Biochemist: The target is a HEPN domain-containing protein from Thermoprotei: MSSMSLIEVMQQRSRKFYEYALRALERGDYDMVMFMCEQAAQLRLKALLLRMLGFTPRSHQLRELLGTLLKTIERFGKPELAREVQNFVDEYREDLRALEEAYTGSRYLAGVYEEDASEAVRVVENLFKLIEVIENNVFS

The starting minibinder is: MPEELSEEEEEEIIFDMKEALAKLSDEDMEKLFESLLNIKDPKKRYSALAKAFKQYNEFIDGLIEEEIEEEEKEEEEEKKE

Computed backbone of the complex, before any changes:
């Protein structure tokens, strides 16, 4: 009778947003790709933080959530994982900023091209892989 | 003005998004995303998405806080018993 936990709902919702990003990319709706990728990343990060900490920041900014994740992993005594998170942020800093701007509505995205949208999808895929590594290490 | 969403239409979309996103039904999610794709004015689509997702994530933040508060109250009651 029990339904999914809130963490499981957030994880499943995140994957659905990622799937919809792929469909939007195929359709050429690149502004939709940016929104769907941002939501996939945000929910997945909040689900991980909720699982690790028992709470999550109210921030909706991807780089702030990743900063919190970095500090959390350092407190868990996992310096190699913290380095992987830092490397991810450094590599994708501009893409993360673009996703944050798409989410906040602070920039109109009428000129989003396929290359921008394809990169956003790749960022989310690599984020999901990073999170899976963290989960396997921390919760094995 | 047929290309612009009225305030009532915008509020209905936001409400429908919150309901669909809270459910696990693939059918409701598909209807939601098709509805968003059918908004042809790019400025209006962008505005609706930004408002809906902000409200949705604030709703999720609230659910997280409620769950944490319920767990804290249950732990306090167990300790007093």
């Amino acid at each position: 009778m029990s339904s999914m936990s809130l963490i499981e709902v957030m994880q499943q919702r995140s994957r659905k947003f990622y799937e919809y990003a792929l469909r939007a990319l195929e359709r050429g709706d690149y502004d939709m790709v940016m929104f769907m990728c941002e939501q996939a990343a945000q929910l997945r990060l909040k689900a991980l933080l909720l699982r690790m900490l028992g709470f999550t920041p109210r921030s909706h900014q991807l780089r702030e959530l990743l900063g919190t994740l970095l500090k959390t992993i350092e407190r868990f005594g996992k310096p190699e994982l913290a380095r992987e998170v830092q490397n991810f942020v450094d590599e994708y800093r501009e893409d993360l900023r673009a996703l944050e701007e798409a989410y906040t509505g602070s920039r109109y995205l009428a000129g989003v091209y396929e290359e921008d949208a394809s990169e956003a999808v790749r960022v989310v895929e690599n984020l999901f892989k990073l999170i899976e590594v963290i989960e396997n290490n921390v919760f094995s | 003005m047929p290309e612009e969403l009225s305030e009532e239409e915008e509020e209905e979309i936001i409400f429908d998004m919150k309901e669909a996103l809270a459910k696990l039904s693939d059918e409701d999610m598909e209807k939601l995303f098709e509805s968003l794709l059918n908004i042809k004015d790019p400025k209006k689509r962008y505005s609706a998405l930004a408002k809906a997702f902000k409200q949705y994530n604030e709703f999720i933040d609230g659910l997280i806080e409620e769950e944490i508060e319920e767990e804290e109250k249950e732990e306090e009651e167990e300790k007093k018993e």

All structures and binding effects here are computed rather than measured.

Does the binder mutant E30L+F33Y+D61W compromise recognition of the target?

Structural biologist: Yes, predicted recognition is severely compromised. Originally, binder E30 and D61 form salt bridges with target R23 and K46, while F33 sits against target Y20, M32 and M36. The mutant has no reliable bound structure, but losing both acids plausibly contributes. The starting design stays.

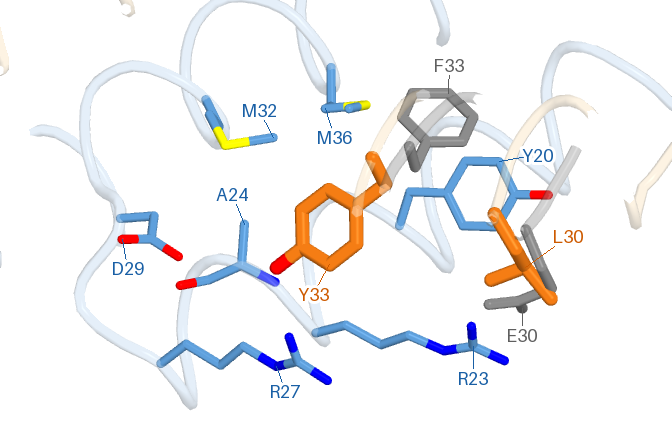
F33Y and E30L near target Y20, R23, M32 and M36, with old side chains gray, new ones orange and target residues blue. The close-ups each come from a single predicted structure, whose polar contacts are dashed; some don't hold up in repeat predictions, and the text doesn't count them.

Biochemist: True or false: R45L+Y46R+E65D would outperform the running best.

Structural biologist: False, they are predicted to roughly tie, so nothing is kept. In binder helix 3, L45 gives up the salt bridge to target D31 and R46 takes it over, which may compensate. The shorter D65 still reaches target R58.

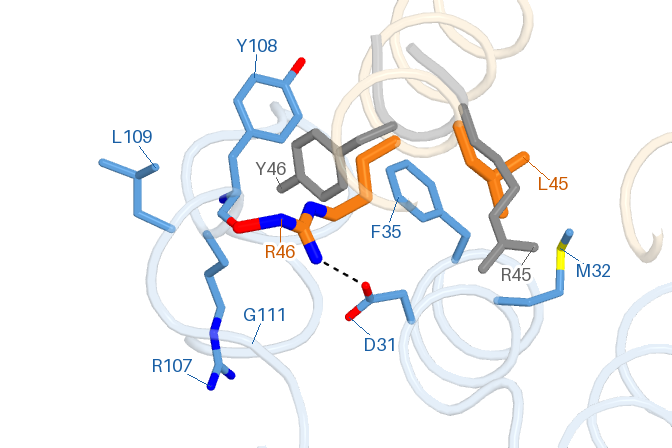
Y46R and R45L beside target D31, M32 and F35.

Biochemist: Should L21V+K54P be considered a downgrade?

Structural biologist: Yes, a predicted downgrade. Binder L21 in helix 1 rests on target F17, while K54 only grazes target Y103. The mutant's placement is uncertain. Valine has less reach and proline could distort helix 3, so either may be responsible.

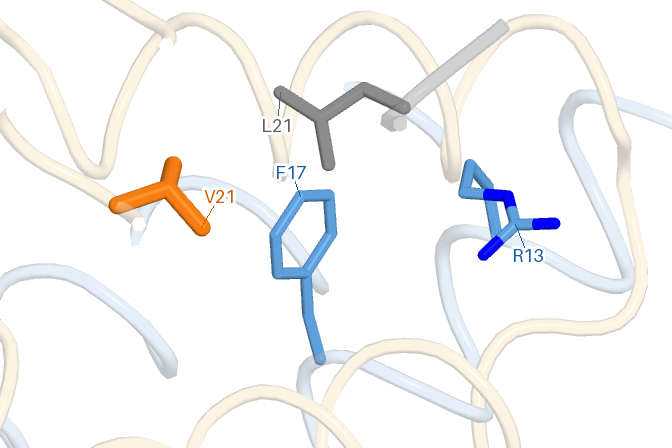
L21V, overlaid on the earlier design's pose, near target R13 and F17.

Biochemist: If L24G+Y46R were adopted, would it be worth keeping?

Structural biologist: Yes, predicted binding improves, and this becomes the running best. In the binder's loop, L24 lies against target V9 and R13; after the change, the backbones of binder G24 and A20 hydrogen-bond to that arginine. Glycine may let the main chain approach more closely. R46 retains only target L109 among the tyrosine's partners. Neither mutation is tested alone.

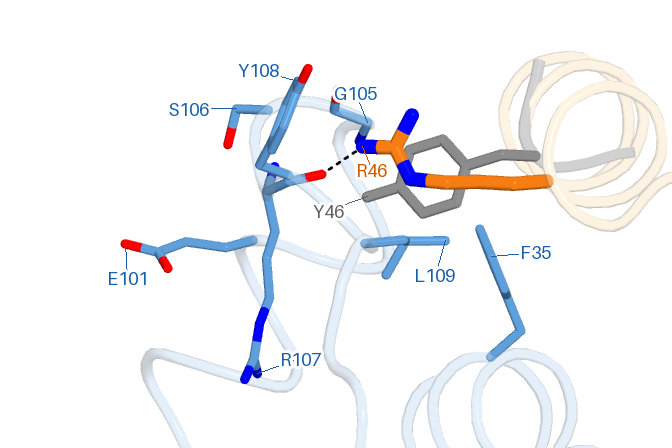
Y46R with target F35, G105, Y108 and L109.

Biochemist: What is the expected binding outcome of L49K+F53M+E65R?

Structural biologist: Likely much impaired, with no dependable pose to inspect. The old contacts suggest why: L49K puts a charge where leucine meets hydrophobic target M32 and F35, and E65R turns a salt bridge with target R58 into potential repulsion. F53M also replaces a ring that touches target F17, F35 and Q39.

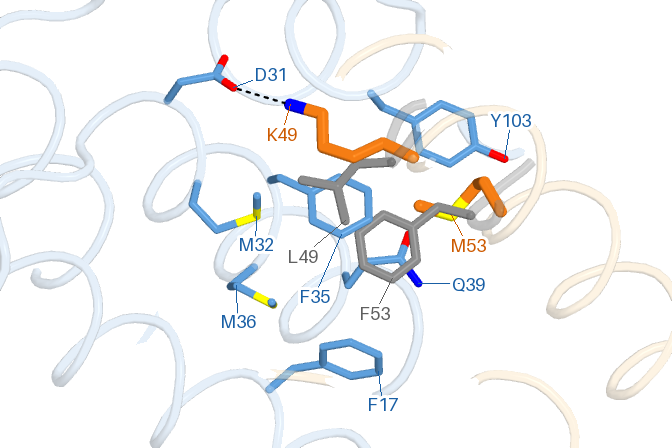
F53M and L49K near target F17, M32, F35 and Q39.

Biochemist: Does L37W+K54V compromise recognition?

Structural biologist: Yes, predicted recognition suffers. In binder helix 2, W37 keeps leucine's contacts with target R27 and M32 and adds A24 and D29. Binder position 54 stays marginal to the interface. The contacts don't explain the decline, though valine is a poorer helix former than lysine.

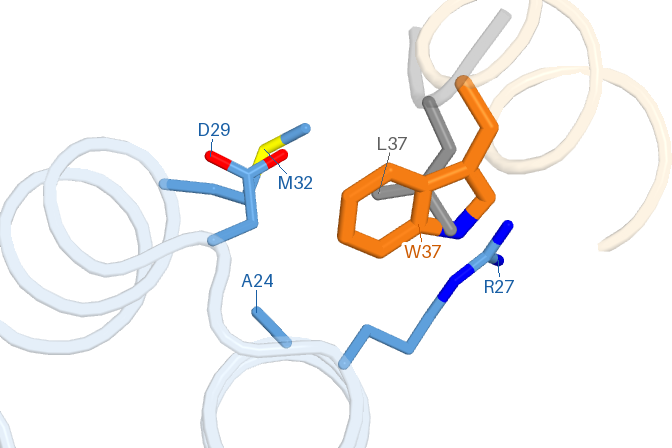
L37W among target A24, R27, D29 and M32.

Biochemist: True or false: A20E+L21Y+K23E+E65G would beat the running best.

Structural biologist: False, it is expected to underperform. Binder E20 gains a salt bridge to target R13, Y21 packs more fully against target L6, V9 and R13, and E23 makes no lasting contact. However, G65 loses the bridge to target R58 and may loosen helix 3, perhaps outweighing those gains.

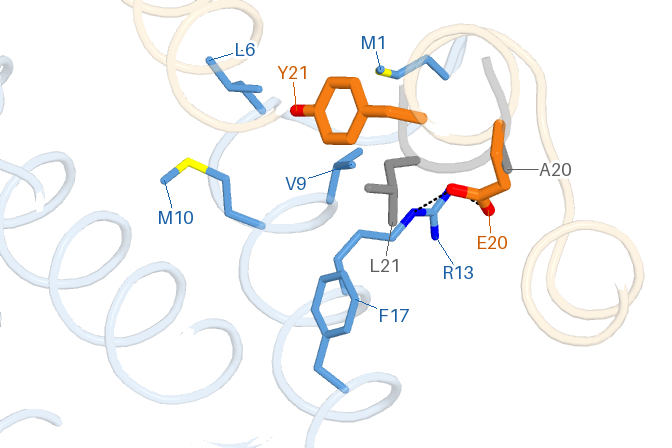
L21Y and A20E beside target L6, V9 and R13.

Biochemist: Would L37S+F53G+E65D count as a downgrade?

Structural biologist: No, a predicted upgrade, and all three carry forward. Binder S37 replaces packing with a hydrogen bond to target R27, and D65 keeps the bridge to target R58. G53 surrenders the ring's packing on target F17, F35 and Q39, while binder F33 gains target R27 and binder I60 gains target L43. Less bulk may let the helices settle differently, although some hydrogen bonds disappear elsewhere.

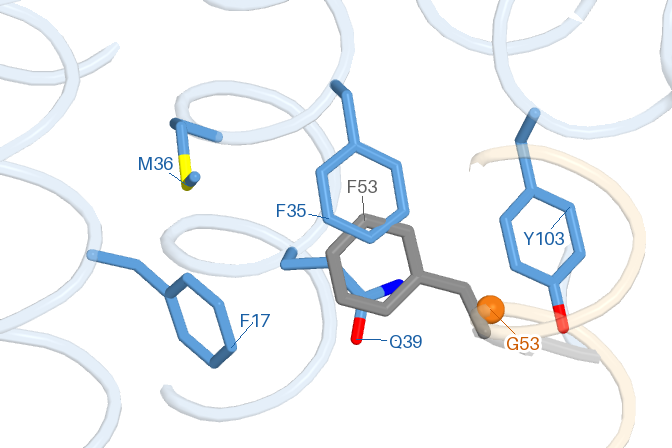
F53G opposite target F17, F35, Q39 and Y103.

Biochemist: Would E30I+S37Y+G53L be worth keeping?

Structural biologist: No, modelled binding declines sharply. Binder L53 restores the packing phenylalanine had, and Y37 hydrogen-bonds to target D29. But I30 cannot make glutamate's side-chain bonds to target Y20 and R23, and binder F33 loses target R23, R27 and M32. The added bulk may unseat helix 2 just as it loses a polar anchor.

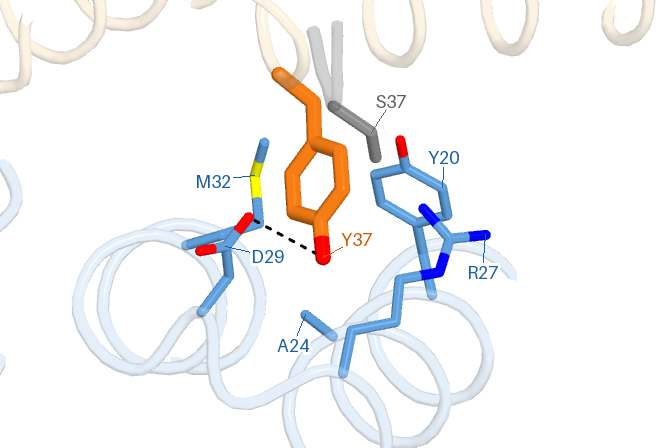
S37Y near target R27, D29 and M32.

Biochemist: Give me the expected outcome of F33Y+S37M+R45K+A50K.

Structural biologist: Likely comparable, so the running best stands. Binder Y33 hydrogen-bonds to the backbone of target A24 but packs less broadly, while M37 covers target R27, D29 and M32. K45 keeps the bridge to target D29 but loses D31, and K50 only brushes target Y103. Gains and losses seem to cancel.

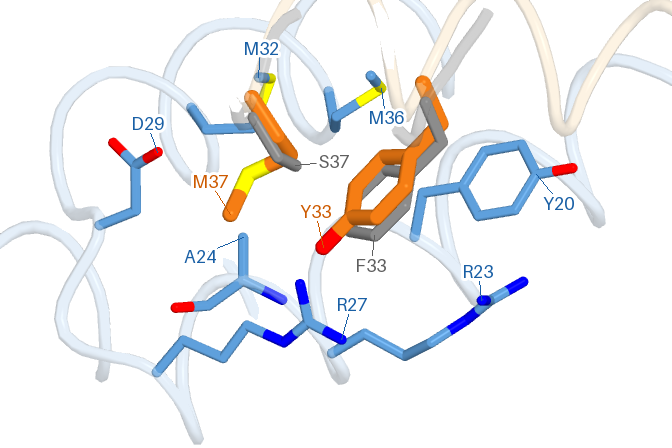
F33Y and S37M with target Y20, A24, R27, D29 and M32.

Biochemist: Does R46N+Y56F+L63I+I64Y compromise recognition?

Structural biologist: Yes, it is predicted to. Binder N46 touches target L109, but F56 loses target F17 and I63 scarcely reaches target L6. Y64 leaves target L6 and M10, hydrogen-bonding instead to the target backbone at G54 and F55. Poorer coverage of those hydrophobic residues may be the cost.

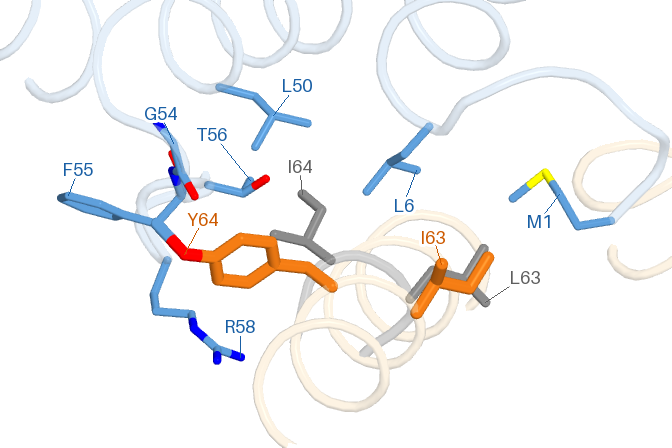
I64Y and L63I near target L6, L50, G54 and F55.

Biochemist: True or false: L21E+I60N+E67V would outperform the running best.

Structural biologist: True, according to the prediction, and it takes over. Binder E67 only skims target L6, whereas V67 nestles against target M1, S2, S3 and L6. A nonpolar side chain plausibly suits that patch better. Credit is uncertain, since E21 also gains a backbone hydrogen bond to target R13, while N60 gives up packing on target M10 and L43.

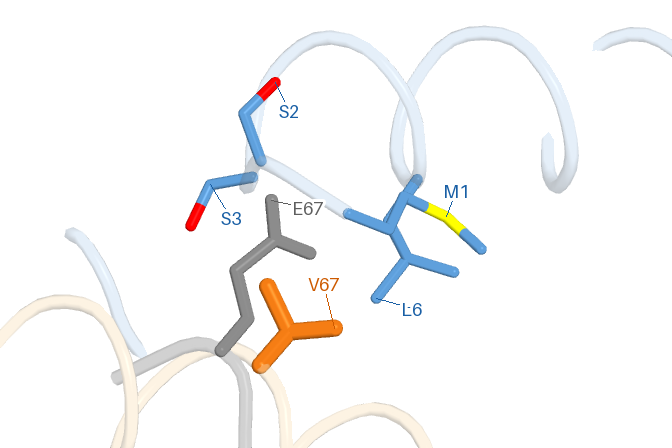
E67V beside target M1, S2, S3 and L6.

Biochemist: Is L36I+R46M+V67D+E71D a downgrade?

Structural biologist: Yes, a large one in the prediction. Binder D67 loses valine's packing, and D71, perhaps too short, loses glutamate's hydrogen bonds to target S3, so both release the target's N-terminus. I36 also lets go of target M32, and M46 shifts from target Y108 to D31.

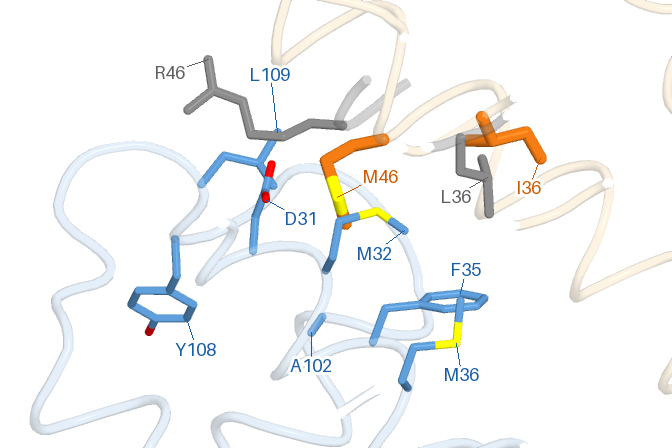
R46M and L36I near target D31, M32 and Y108.

Biochemist: If D26L+L63E+I68L+E81Q were adopted, would it be worth keeping?

Structural biologist: Yes, computed binding improves, making it the running best. Binder L26 trades a salt bridge with target K16 for packing on target Q12 and K16. E63 still touches target L6 and adds a bridge to target R13, apparently using both its carbon stem and its charge. L68 keeps target L50 and F55, and Q81 stays off the interface.

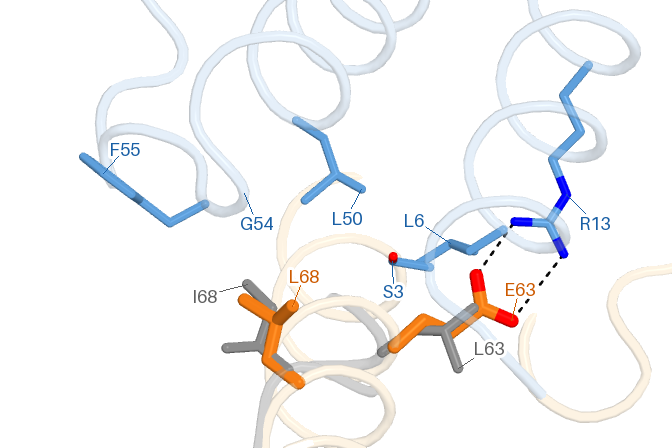
I68L and L63E with target L6, R13, L50 and F55.

Biochemist: What outcome is expected for E3Y+S47K+A52V?

Structural biologist: Binding is expected to be greatly impaired. Binder positions 3 and 47 have no stable target contact before or after. A52 fits against target F35, a contact V52 loses, and binder L26, M29 and E30 each lose interactions too. A branched side chain may fit poorly here and shift the helices.

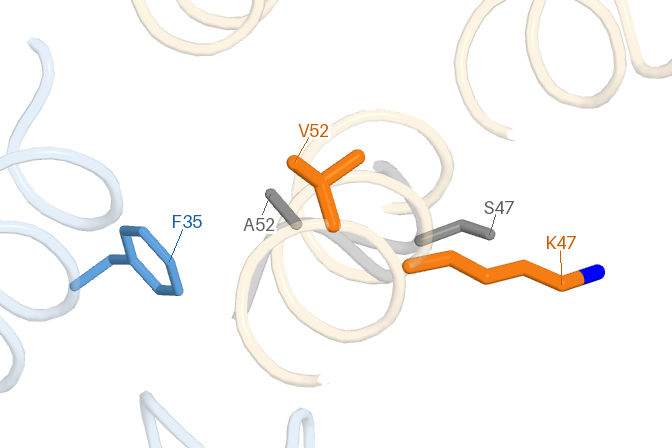
A52V and S47K with target F35.

Biochemist: Does E19V+I64V+E69D compromise recognition?

Structural biologist: Yes, modelled recognition weakens. Binder positions 19 and 69 remain outside the interface. The shorter V64 keeps target L6 but exchanges M10 for L50, while binder M29 loses target R13 and F17. Isoleucine may fill its site better, though the distant changes complicate that reading.

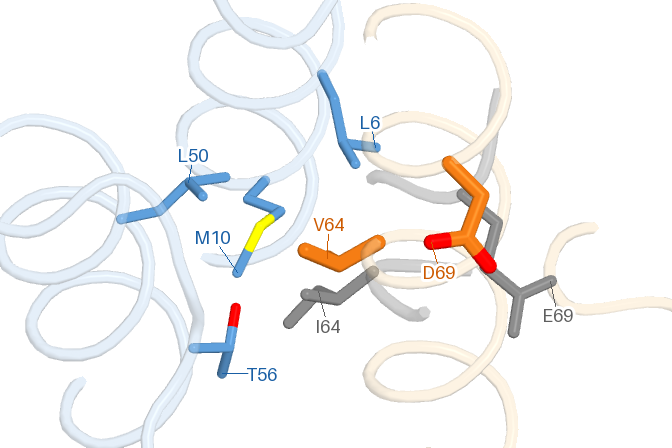
I64V and E69D with target L6, M10 and L50.

Biochemist: True or false: L26H+F33Y+Y56W would bind better than the running best.

Structural biologist: False, it is predicted to underperform. Binder H26 leaves target Q12 and K16 for Y20. W56 loses tyrosine's hydrogen bond to target R13 and its packing on target L43. Y33 again bonds to the backbone of target A24, apparently without making up the difference.

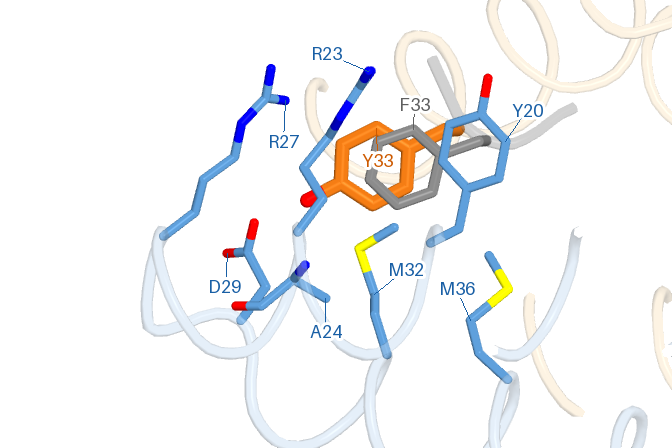
F33Y among target Y20, R23, A24, R27 and M32.

Biochemist: Should we consider L26D+R45L+G62E a downgrade?

Structural biologist: Yes, a steep predicted downgrade. Binder D26 recovers its bridge to target K16 and E62 finds no partner, but L45 loses bridges to target D29 and D31. As in the earlier R45L mutant that ties, binder R46 pairs with target D31. Here, though, it abandons backbone bonds to target A102 and G105 and doesn't replace the bridge to target D29, which may explain the greater cost.

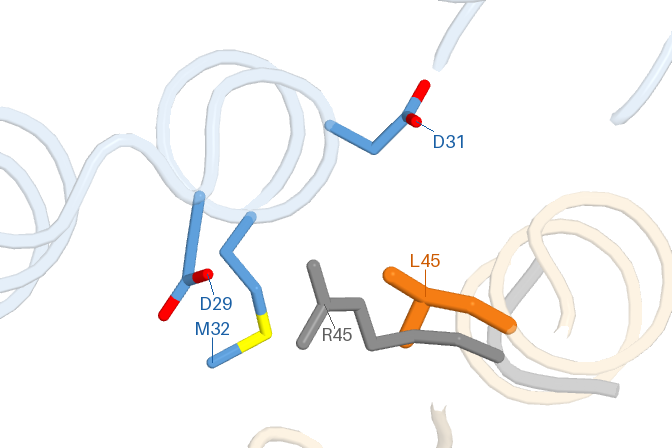
R45L beside target D29, D31 and M32.

Biochemist: Would R45Y+A52P+N57K be worth adopting?

Structural biologist: No, predicted binding falls substantially, and the mutant cannot be placed reliably. R45Y removes the charge facing target D29 and D31, A52P puts proline inside helix 3, and N57K replaces an amide that hydrogen-bonds to target Q39 and Q42. Any of these could contribute.

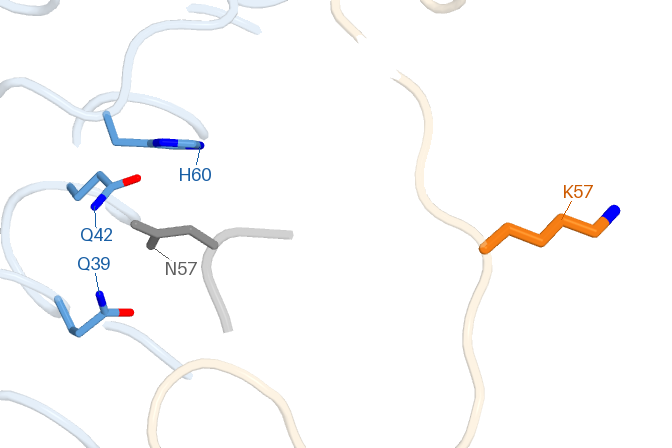
N57K, overlaid on the earlier design's pose, near target Q39, Q42 and H60.

Biochemist: Which design is best overall?

Structural biologist: The one carrying L21E+L24G+D26L+L37S+Y46R+F53G+I60N+L63E+E65D+E67V+I68L+E81Q. Its interface is confidently modelled, and it is predicted to bind far better than the start: MPEELSEEEEEEIIFDMKEAEAKGSLEDMEKLFESLSNIKDPKKRRSALAKAGKQYNEFNDGEIDEVLEEEEKEEEEEKKQ

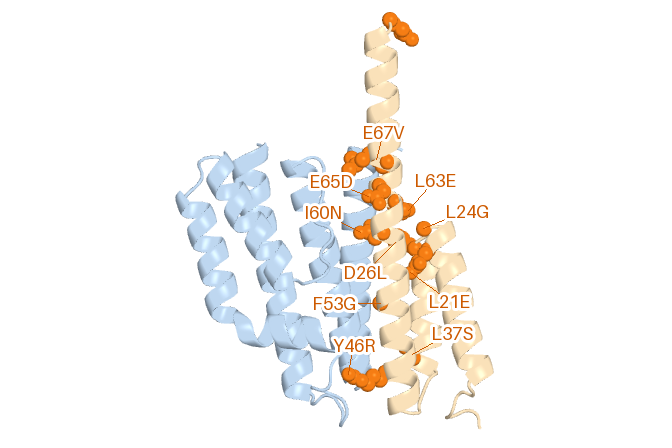
The whole final complex, with the target pale blue, the binder pale orange and side chains that differ from the start as orange spheres.

Biochemist: What does this target want from a binder?

Structural biologist: Because the mutations come in groups, individual preferences are inferences. The predictions favor nonpolar packing from binder helices 2 and 3. Binder L26, M29, F33 and L36 cover the target from Q12 through Y20 to M36, and binder L49 and a small A52 meet target F35. Binder Y56 covers target F17 and L43, while binder I64, V67 and L68 engage the target's N-terminal region, L50 and F55.

Around that packing, they favor matched charges: acids at binder 30, 61, 63 and 65 for target R23, K46, R13 and R58, respectively, and arginine at binder 45 for target D29 and D31. Hydrogen bonds come from the binder's G24 backbone and its R46, Y56, N57 and E71.

The favored designs keep binder 37 and 53 small, so extra contact is not enough reason to add bulk. The predictions argue against proline within helix 3, charge at binder 49 or 67, a larger residue at binder 52, and removing the charges at binder 30, 45 or 65.